User: My target is an IS150 InsJ-like helix-turn-helix protein from Actinomycetes: MVKPTKSRYSFEFKRDAVRRVIDQGATAQQVAHEYGLSSDKLVQSWVRAYRRDGDDGLRPKPKGRPPAVSGAPAAGAMSDLLRLE

The starting minibinder is: EEEEEEDDDDDDIPLDDLAGMIAWYSKKIRELKAKLAEAGSEEERRKYERMIRNHRKERRKYERKLRRKAA

The predicted pose of the binder on its target:
């Protein structure tokens, strides 16, 4: 019996799927089949999100971004944080 | 559960996003062609050739979607 969770597709899982496409040249269909996903469109949507927002596009959003802020709230700050080790 | 991901309806993909994906795969293909030209082993050459073929296949899917919306 599997306990369903909201984060069935973790960031690491989605990142690995996208890396299969980018680094290993897999198609979305191949990745979906390999990972047992119901649709290759899901993998395609992850690749699109990655192109738009990088790793941030693949992260789950447990706390929603405020709807009052339609622009990117911290894109520059995120880049600075990624540069700091 | 599956609701946590965006609905992947082809009709809802913006034209700008479709064009962006086409350009993105085109760049990936160019990079792979450069790696193929520098490949030192038959195994590397086969790998890069397969990757290029698969990226063209994915790009073609977006090209068809874009053409359909432009019609």
């Amino acid at each position: 019996m599997v306990k369903p969770t909201k984060s069935r597709y973790s960031f690491e899982f989605k990142r690995d799927a996208v890396r299969r496409v980018i680094d290993q040249g897999a198609t979305a269909q191949q990745v979906a089949h390999e990972y047992g996903l119901s649709s290759d469109k899901l993998v395609q949507s992850w690749v699109r999100a990655y192109r738009r927002d990088g790793d941030d596009g693949l992260r789950p959003k447990p706390k929603g971004r405020p709807p009052a802020v339609s622009g990117a709230p911290a894109a520059g700050a995120m880049s600075d944080l990624l540069r700091l080790e | 559960e599956e609701e946590e991901e965006e609905d992947d309806d082809d009709d809802d993909i913006p034209l700008d996003d479709l064009a962006g994906m086409i350009a993105w795969y085109s760049k990936k293909i160019r990079e792979l062609k450069a790696k193929l030209a520098e490949a030192g082993s038959e195994e590397e050459r086969r790998k890069y050739e397969r990757m290029i073929r698969n990226h063209r296949k994915e790009r073609r899917k977006y090209e068809r979607k874009l053409r359909r919306k432009a019609a």

How does it sit?

Advisor: Every structure and effect on binding here is a computational prediction, not a measurement. The binder has an acidic tail and two helices. Its Asp8 and Asp17 pair with target arginines, while Met21 and Trp24 cover target Ile22, Val47, Arg48 and Arg51. Its second helix follows the target's Gly25 to Ala28 stretch.

User: How would you classify threonine in place of Gly20, glutamine in place of Met51 and tyrosine in place of Glu58?

Advisor: Strongly detrimental to predicted affinity. The mutant cannot be placed reliably. Binder Glu58 normally hydrogen-bonds to the backbone of target Ala28, which a bulky ring may prevent.

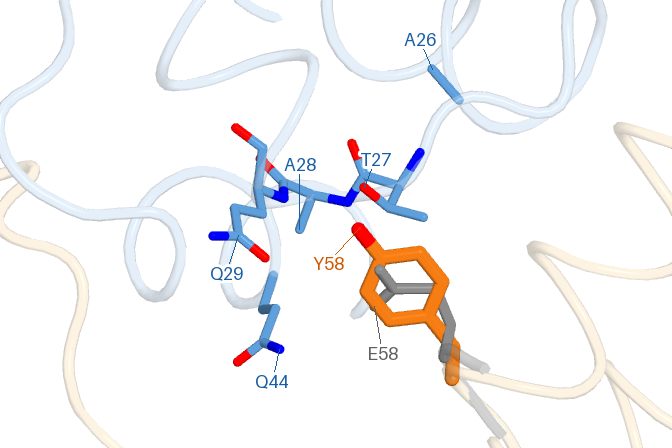
Tyrosine (orange) overlaid on Glu58 (gray) near target Thr27 and Ala28 (blue). The close-ups each come from a single predicted structure, whose polar contacts are dashed; the text counts only contacts that most of the models share.

User: Would leucine in place of Ile13, proline in place of Gly20, phenylalanine in place of Tyr25 and alanine in place of Met51 give a better binder?

Advisor: No, a worse one is predicted. It docks differently, with position 13 leaving target Arg48 for Ser7 to Tyr9, and position 51 losing target Gln24 and Gly25. Proline may also distort the helix.

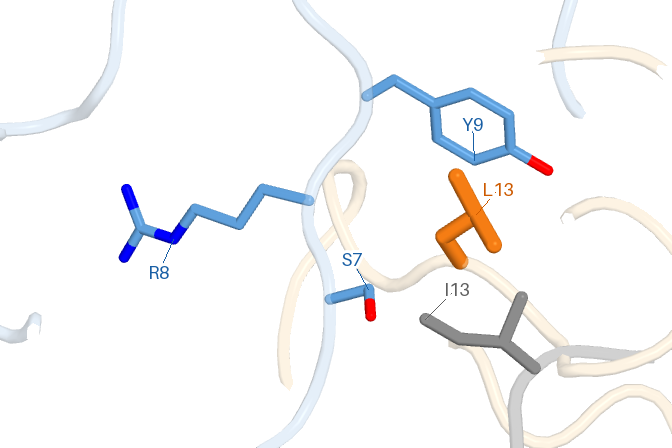
Leucine in place of Ile13, by target Ser7, Arg8 and Tyr9.

User: With glycine in place of Glu1, arginine in place of Lys33 and methionine in place of Glu63, is binding tighter?

Advisor: No, about as tight in the model. None of these positions holds the target before or after, though binder His55 loses target Val21. The parent sequence stays.

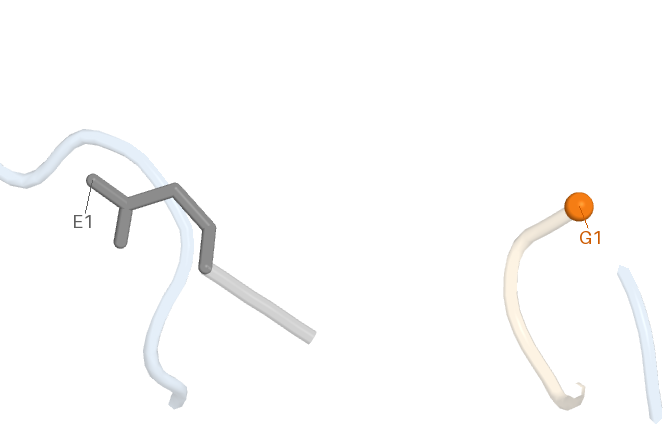
Glycine in place of Glu1, with no target residue nearby.

User: Is it less sticky with aspartate in place of Glu1, tyrosine in place of Glu5 and leucine in place of Asp17?

Advisor: Yes, far less by prediction, with no dependable pose. Leucine cannot keep Asp17's salt bridges to target Arg51 and Arg52, a plausible cause.

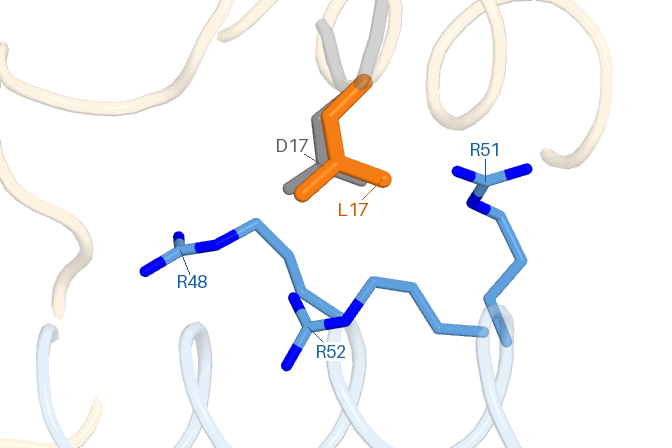
Leucine overlaid on Asp17 near target Arg48, Arg51 and Arg52.

User: Do leucine in place of Glu2, glutamate in place of Asp17 and valine in place of Asn54 push affinity up or down?

Advisor: Sharply down, as modelled, and docking is uncertain. Glutamate keeps the charge, so I suspect valine, whose side chain cannot make Asn54's hydrogen bond to the backbone of target Gly25.

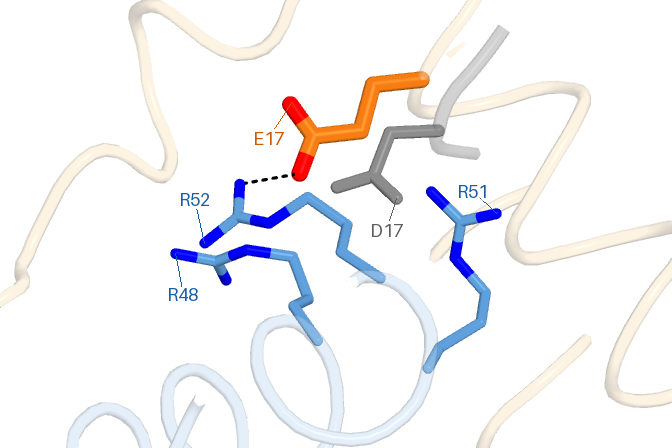
Glutamate in place of Asp17, by target Arg48, Arg51 and Arg52.

User: Classify aspartate in place of Glu1, phenylalanine in place of Trp24 and arginine in place of Lys61.

Advisor: Detrimental in the prediction. The binder relocates, its ring at 24 leaving target Ile22, Val47 and Arg51 for Glu12, Phe13 and Asp16. Position 61 loses its salt bridge to target Asp40.

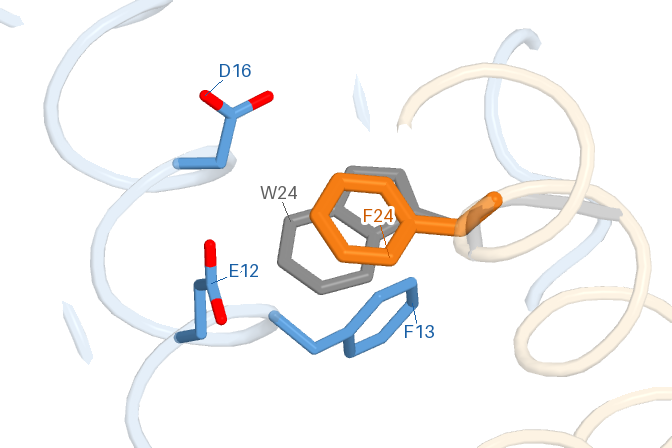
Phenylalanine in place of Trp24, by target Glu12, Phe13 and Asp16.

User: Would ordering tyrosine in place of Asp10, phenylalanine in place of Trp24 and tyrosine in place of His55 get me a better binder?

Advisor: Yes, a better one is expected, and it becomes the parent sequence. Tyr10 rests against target Lys41, which aspartate only grazed. Tyr55 adds hydrogen bonds to the backbone of target Val21 and Ile22. Phe24 stays on target Ile22 and Arg51, so phenylalanine alone does not explain the previous relocation.

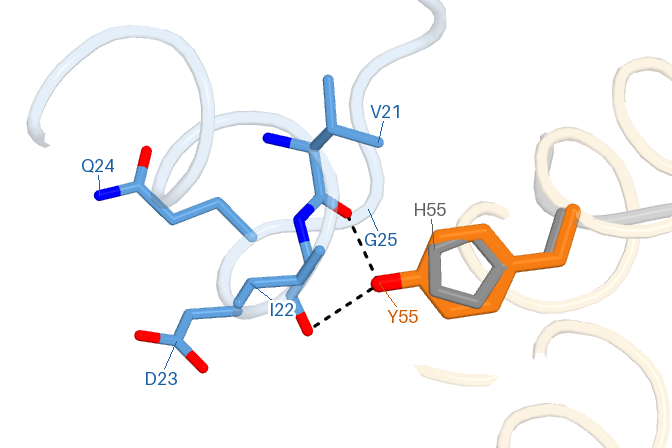
Tyrosine in place of His55, by target Val21 to Gly25.

User: Is binding tighter with arginine in place of Glu5, asparagine in place of Asp7, tyrosine in place of Phe24 and glutamine in place of Glu58?

Advisor: No, predicted binding is far looser. In a different pose, Tyr24 hydrogen-bonds to target Asp16, position 58 leaves target Ala28, and position 5 loses its salt bridge to target Lys14. Removing acids probably suits this basic surface poorly.

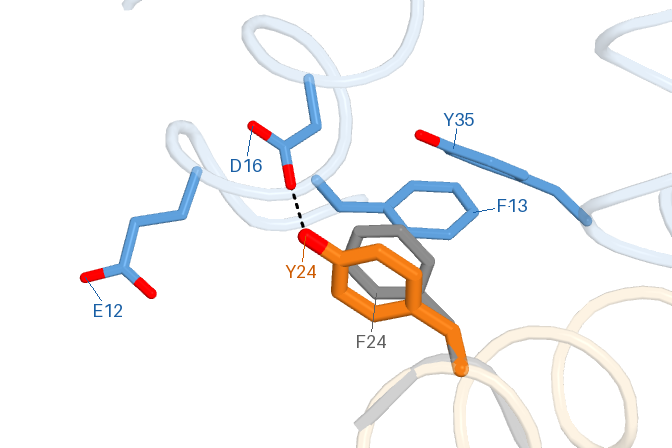
Tyrosine in place of Phe24, by target Phe13, Asp16 and Tyr35.

User: Does it lose stickiness with aspartate in place of Glu4, glycine in place of Asp17 and leucine in place of Met21?

Advisor: Yes, greatly, according to the model, which finds no convincing arrangement. Glycine removes the acid facing target Arg51 and Arg52, and leucine may fit against target Arg48 and Arg51 less well than flexible methionine.

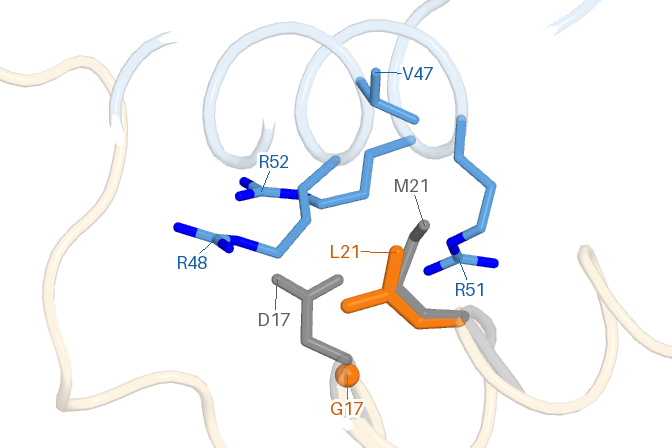
Leucine and glycine overlaid on Met21 and Asp17 near target Arg48, Arg51 and Arg52.

User: Up or down with glutamine in place of Glu4, valine in place of Tyr10 and phenylalanine in place of Tyr25?

Advisor: Computed affinity goes down. The pose changes, with position 10 trading target Lys41 for a backbone hydrogen bond to Ser7. Both mutants carrying Phe25 put it against target Ser10, so the lost hydroxyl may matter.

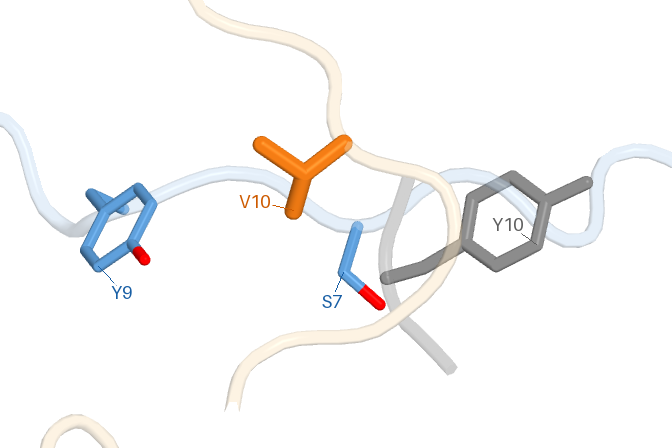
Valine in place of Tyr10, by target Ser7 and Tyr9.

User: Classify isoleucine in place of Glu5, glutamine in place of Glu6, valine in place of Met51 and lysine in place of Glu58.

Advisor: Predicted to be very detrimental, leaving the placement unresolved. Acids disappear, including those meeting target Lys14 and Ala28, and short valine may not reach target Gln24 as Met51 does.

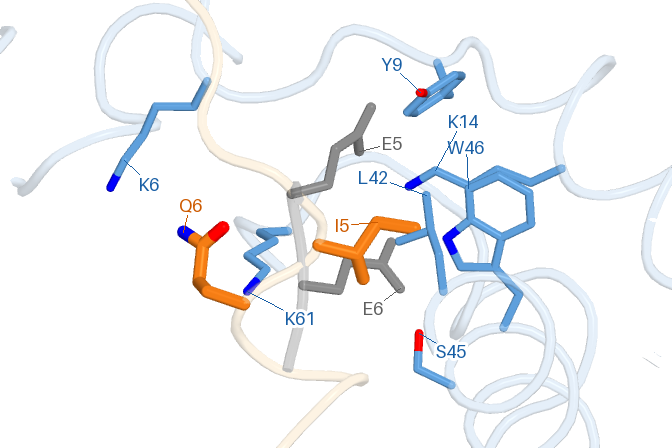
Isoleucine and glutamine overlaid on Glu5 and Glu6 near target Tyr9, Lys14 and Ser45.

User: Would methionine in place of Glu2, lysine in place of Glu5, glutamate in place of Asp9 and glutamate in place of Lys28 be better?

Advisor: No, it is predicted to be much worse, without a trustworthy pose. Lysine at 5 could repel target Lys14, and glutamate cannot donate Lys28's hydrogen bond to the backbone of target Ile22.

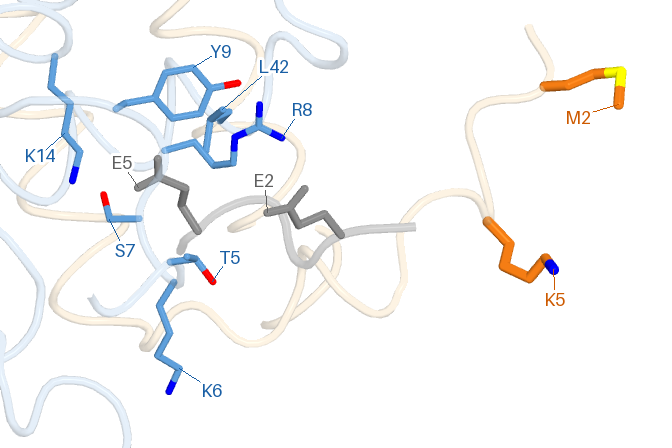
Lysine and methionine overlaid on Glu5 and Glu2 near target Arg8, Tyr9 and Lys14.

User: Do serine in place of Glu5, methionine in place of Phe24 and aspartate in place of Glu58 tighten binding?

Advisor: No, modelled binding is far weaker and the docking doubtful. The ring against target Ile22 and Arg51 is gone. Aspartate keeps the charge but may be too short to reach target Ala28.

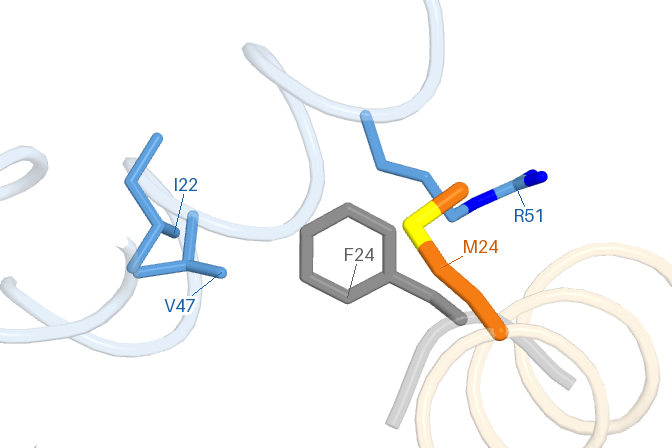
Methionine overlaid on Phe24 near target Ile22, Val47 and Arg51.

User: Is it less sticky with aspartate in place of Glu4, isoleucine in place of Phe24 and aspartate in place of Asn54?

Advisor: Yes, much less in the prediction, with no reliable fit. Position 24 again loses its ring, and aspartate lacks the amide that Asn54 probably offers to target Gly25.

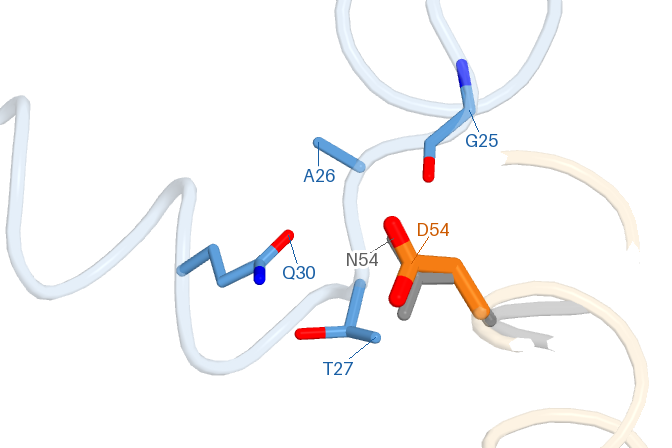
Aspartate overlaid on Asn54 near target Gly25, Thr27 and Gln30.

User: Which way does affinity move with aspartate in place of Glu1, glutamate in place of Asp17 and methionine in place of Tyr55?

Advisor: Up, by prediction, making this the parent sequence. The longer Glu17 bridges target Arg48 and Arg52 instead of Arg51 and Arg52. Met55 lies against target Gly25 without tyrosine's hydrogen bonds, so those seem dispensable. Asp1 makes no lasting contact.

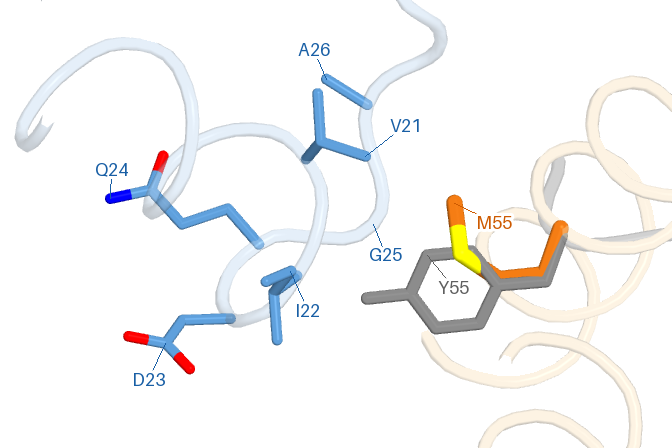
Methionine in place of Tyr55, by target Val21 to Ala26.

User: Classify glycine in place of Glu3 and methionine in place of both Lys27 and Lys47, with leucine in place of Lys28.

Advisor: Enhancing, as computed, so all four enter the parent sequence. Only position 28 touches the target, giving up a backbone hydrogen bond but keeping a nonpolar contact with target Ile22. Shedding lysines may also reduce repulsion from the target's basic residues.

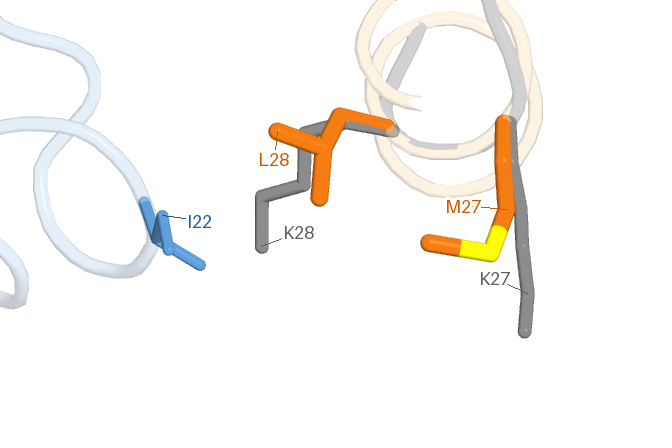
Leucine and methionine in place of Lys28 and Lys27, with target Ile22.

User: Would arginine in place of Glu2, Tyr10 and Glu17, plus proline in place of Glu5, make a better binder?

Advisor: No, a far worse one is expected, and no pose is convincing. Positive charges replace the ring against target Lys41 and Gln44 and the acid pairing with target Arg48 and Arg52, so repulsion is likely.

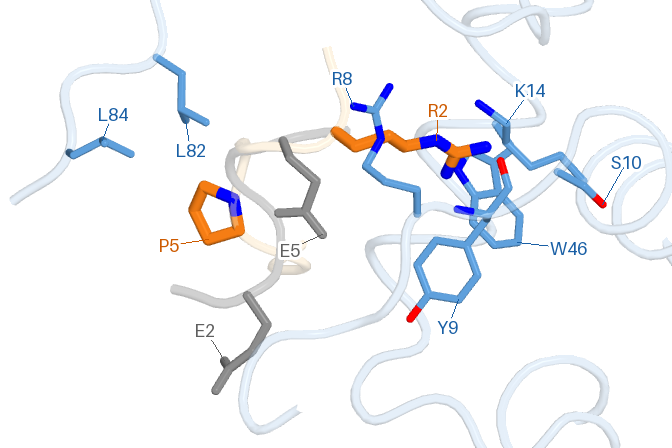
Proline and arginine overlaid on Glu5 and Glu2 near target Arg8, Tyr9 and Lys14.

User: Is binding tighter with aspartate in place of Glu5, glutamine in place of Tyr10, valine in place of Tyr25 and tyrosine in place of Glu58?

Advisor: No, it is predicted to be far looser, with uncertain placement. Losing Glu58's hold on target Thr27 and Ala28, or Tyr10's on target Lys41, could be responsible.

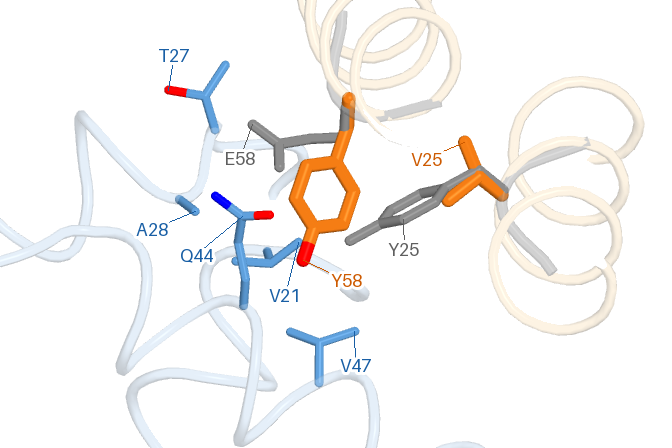
Tyrosine and valine overlaid on Glu58 and Tyr25 near target Val21, Thr27, Ala28 and Val47.

User: Is it less sticky with glutamate in place of both Asp1 and Gly3, lysine in place of Ala34 and phenylalanine in place of Met55?

Advisor: Yes, less sticky as modelled. Glu1 gains a salt bridge to target Arg8, and Phe55 reaches target Ile22. But the pose shifts, and binder Leu28 and Glu58 lose their packing against target Ile22 and Ala28 respectively. Why is unclear, since tyrosine was accommodated at 55.

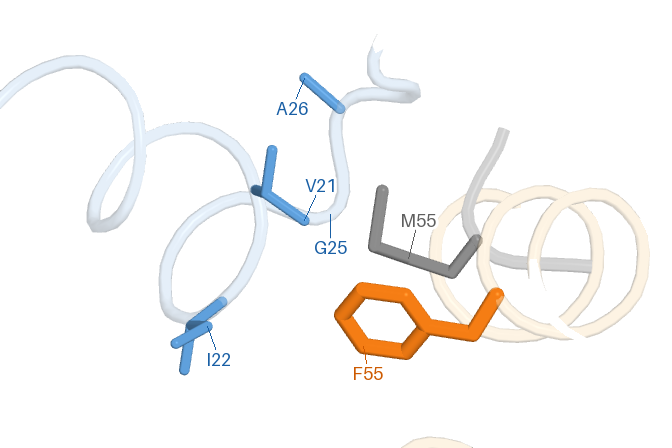
Phenylalanine in place of Met55, by target Val21, Ile22 and Gly25.

User: Which design comes out best, and what does this target want?

Advisor: The mutant that introduced Leu28, predicted to be far better than the start, with a confidently modelled interface: DEGEEEDDDYDDIPLDELAGMIAFYSMLIRELKAKLAEAGSEEERRMYERMIRNMRKERRKYERKLRRKAA

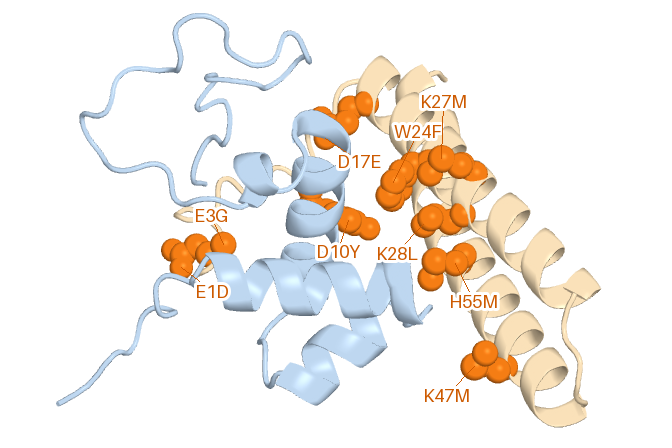
The final complex, with the target pale blue, the binder pale orange and changed side chains as orange spheres.

Substitutions always came in groups, so individual roles are inferred. The predictions favor binder acids at 6, 8 and 17 facing target Lys14, Arg48 and Arg52, tyrosines at 10 and 62 against target Lys41 and Arg48, and Lys61 opposite target Asp40. They favor nonpolar Ile13, Met21, Phe24 and Leu28 across target Arg48, Arg51 and Ile22, with Met51 and Met55 over target Gly25. Binder Asn54 and Glu58 supply hydrogen bonds to the target backbone, and every mutant replacing either fares far worse.

The predictions also argue against putting positive charge in the tail, removing the acid at 17, losing the ring at 24, or replacing Tyr25 or Met51.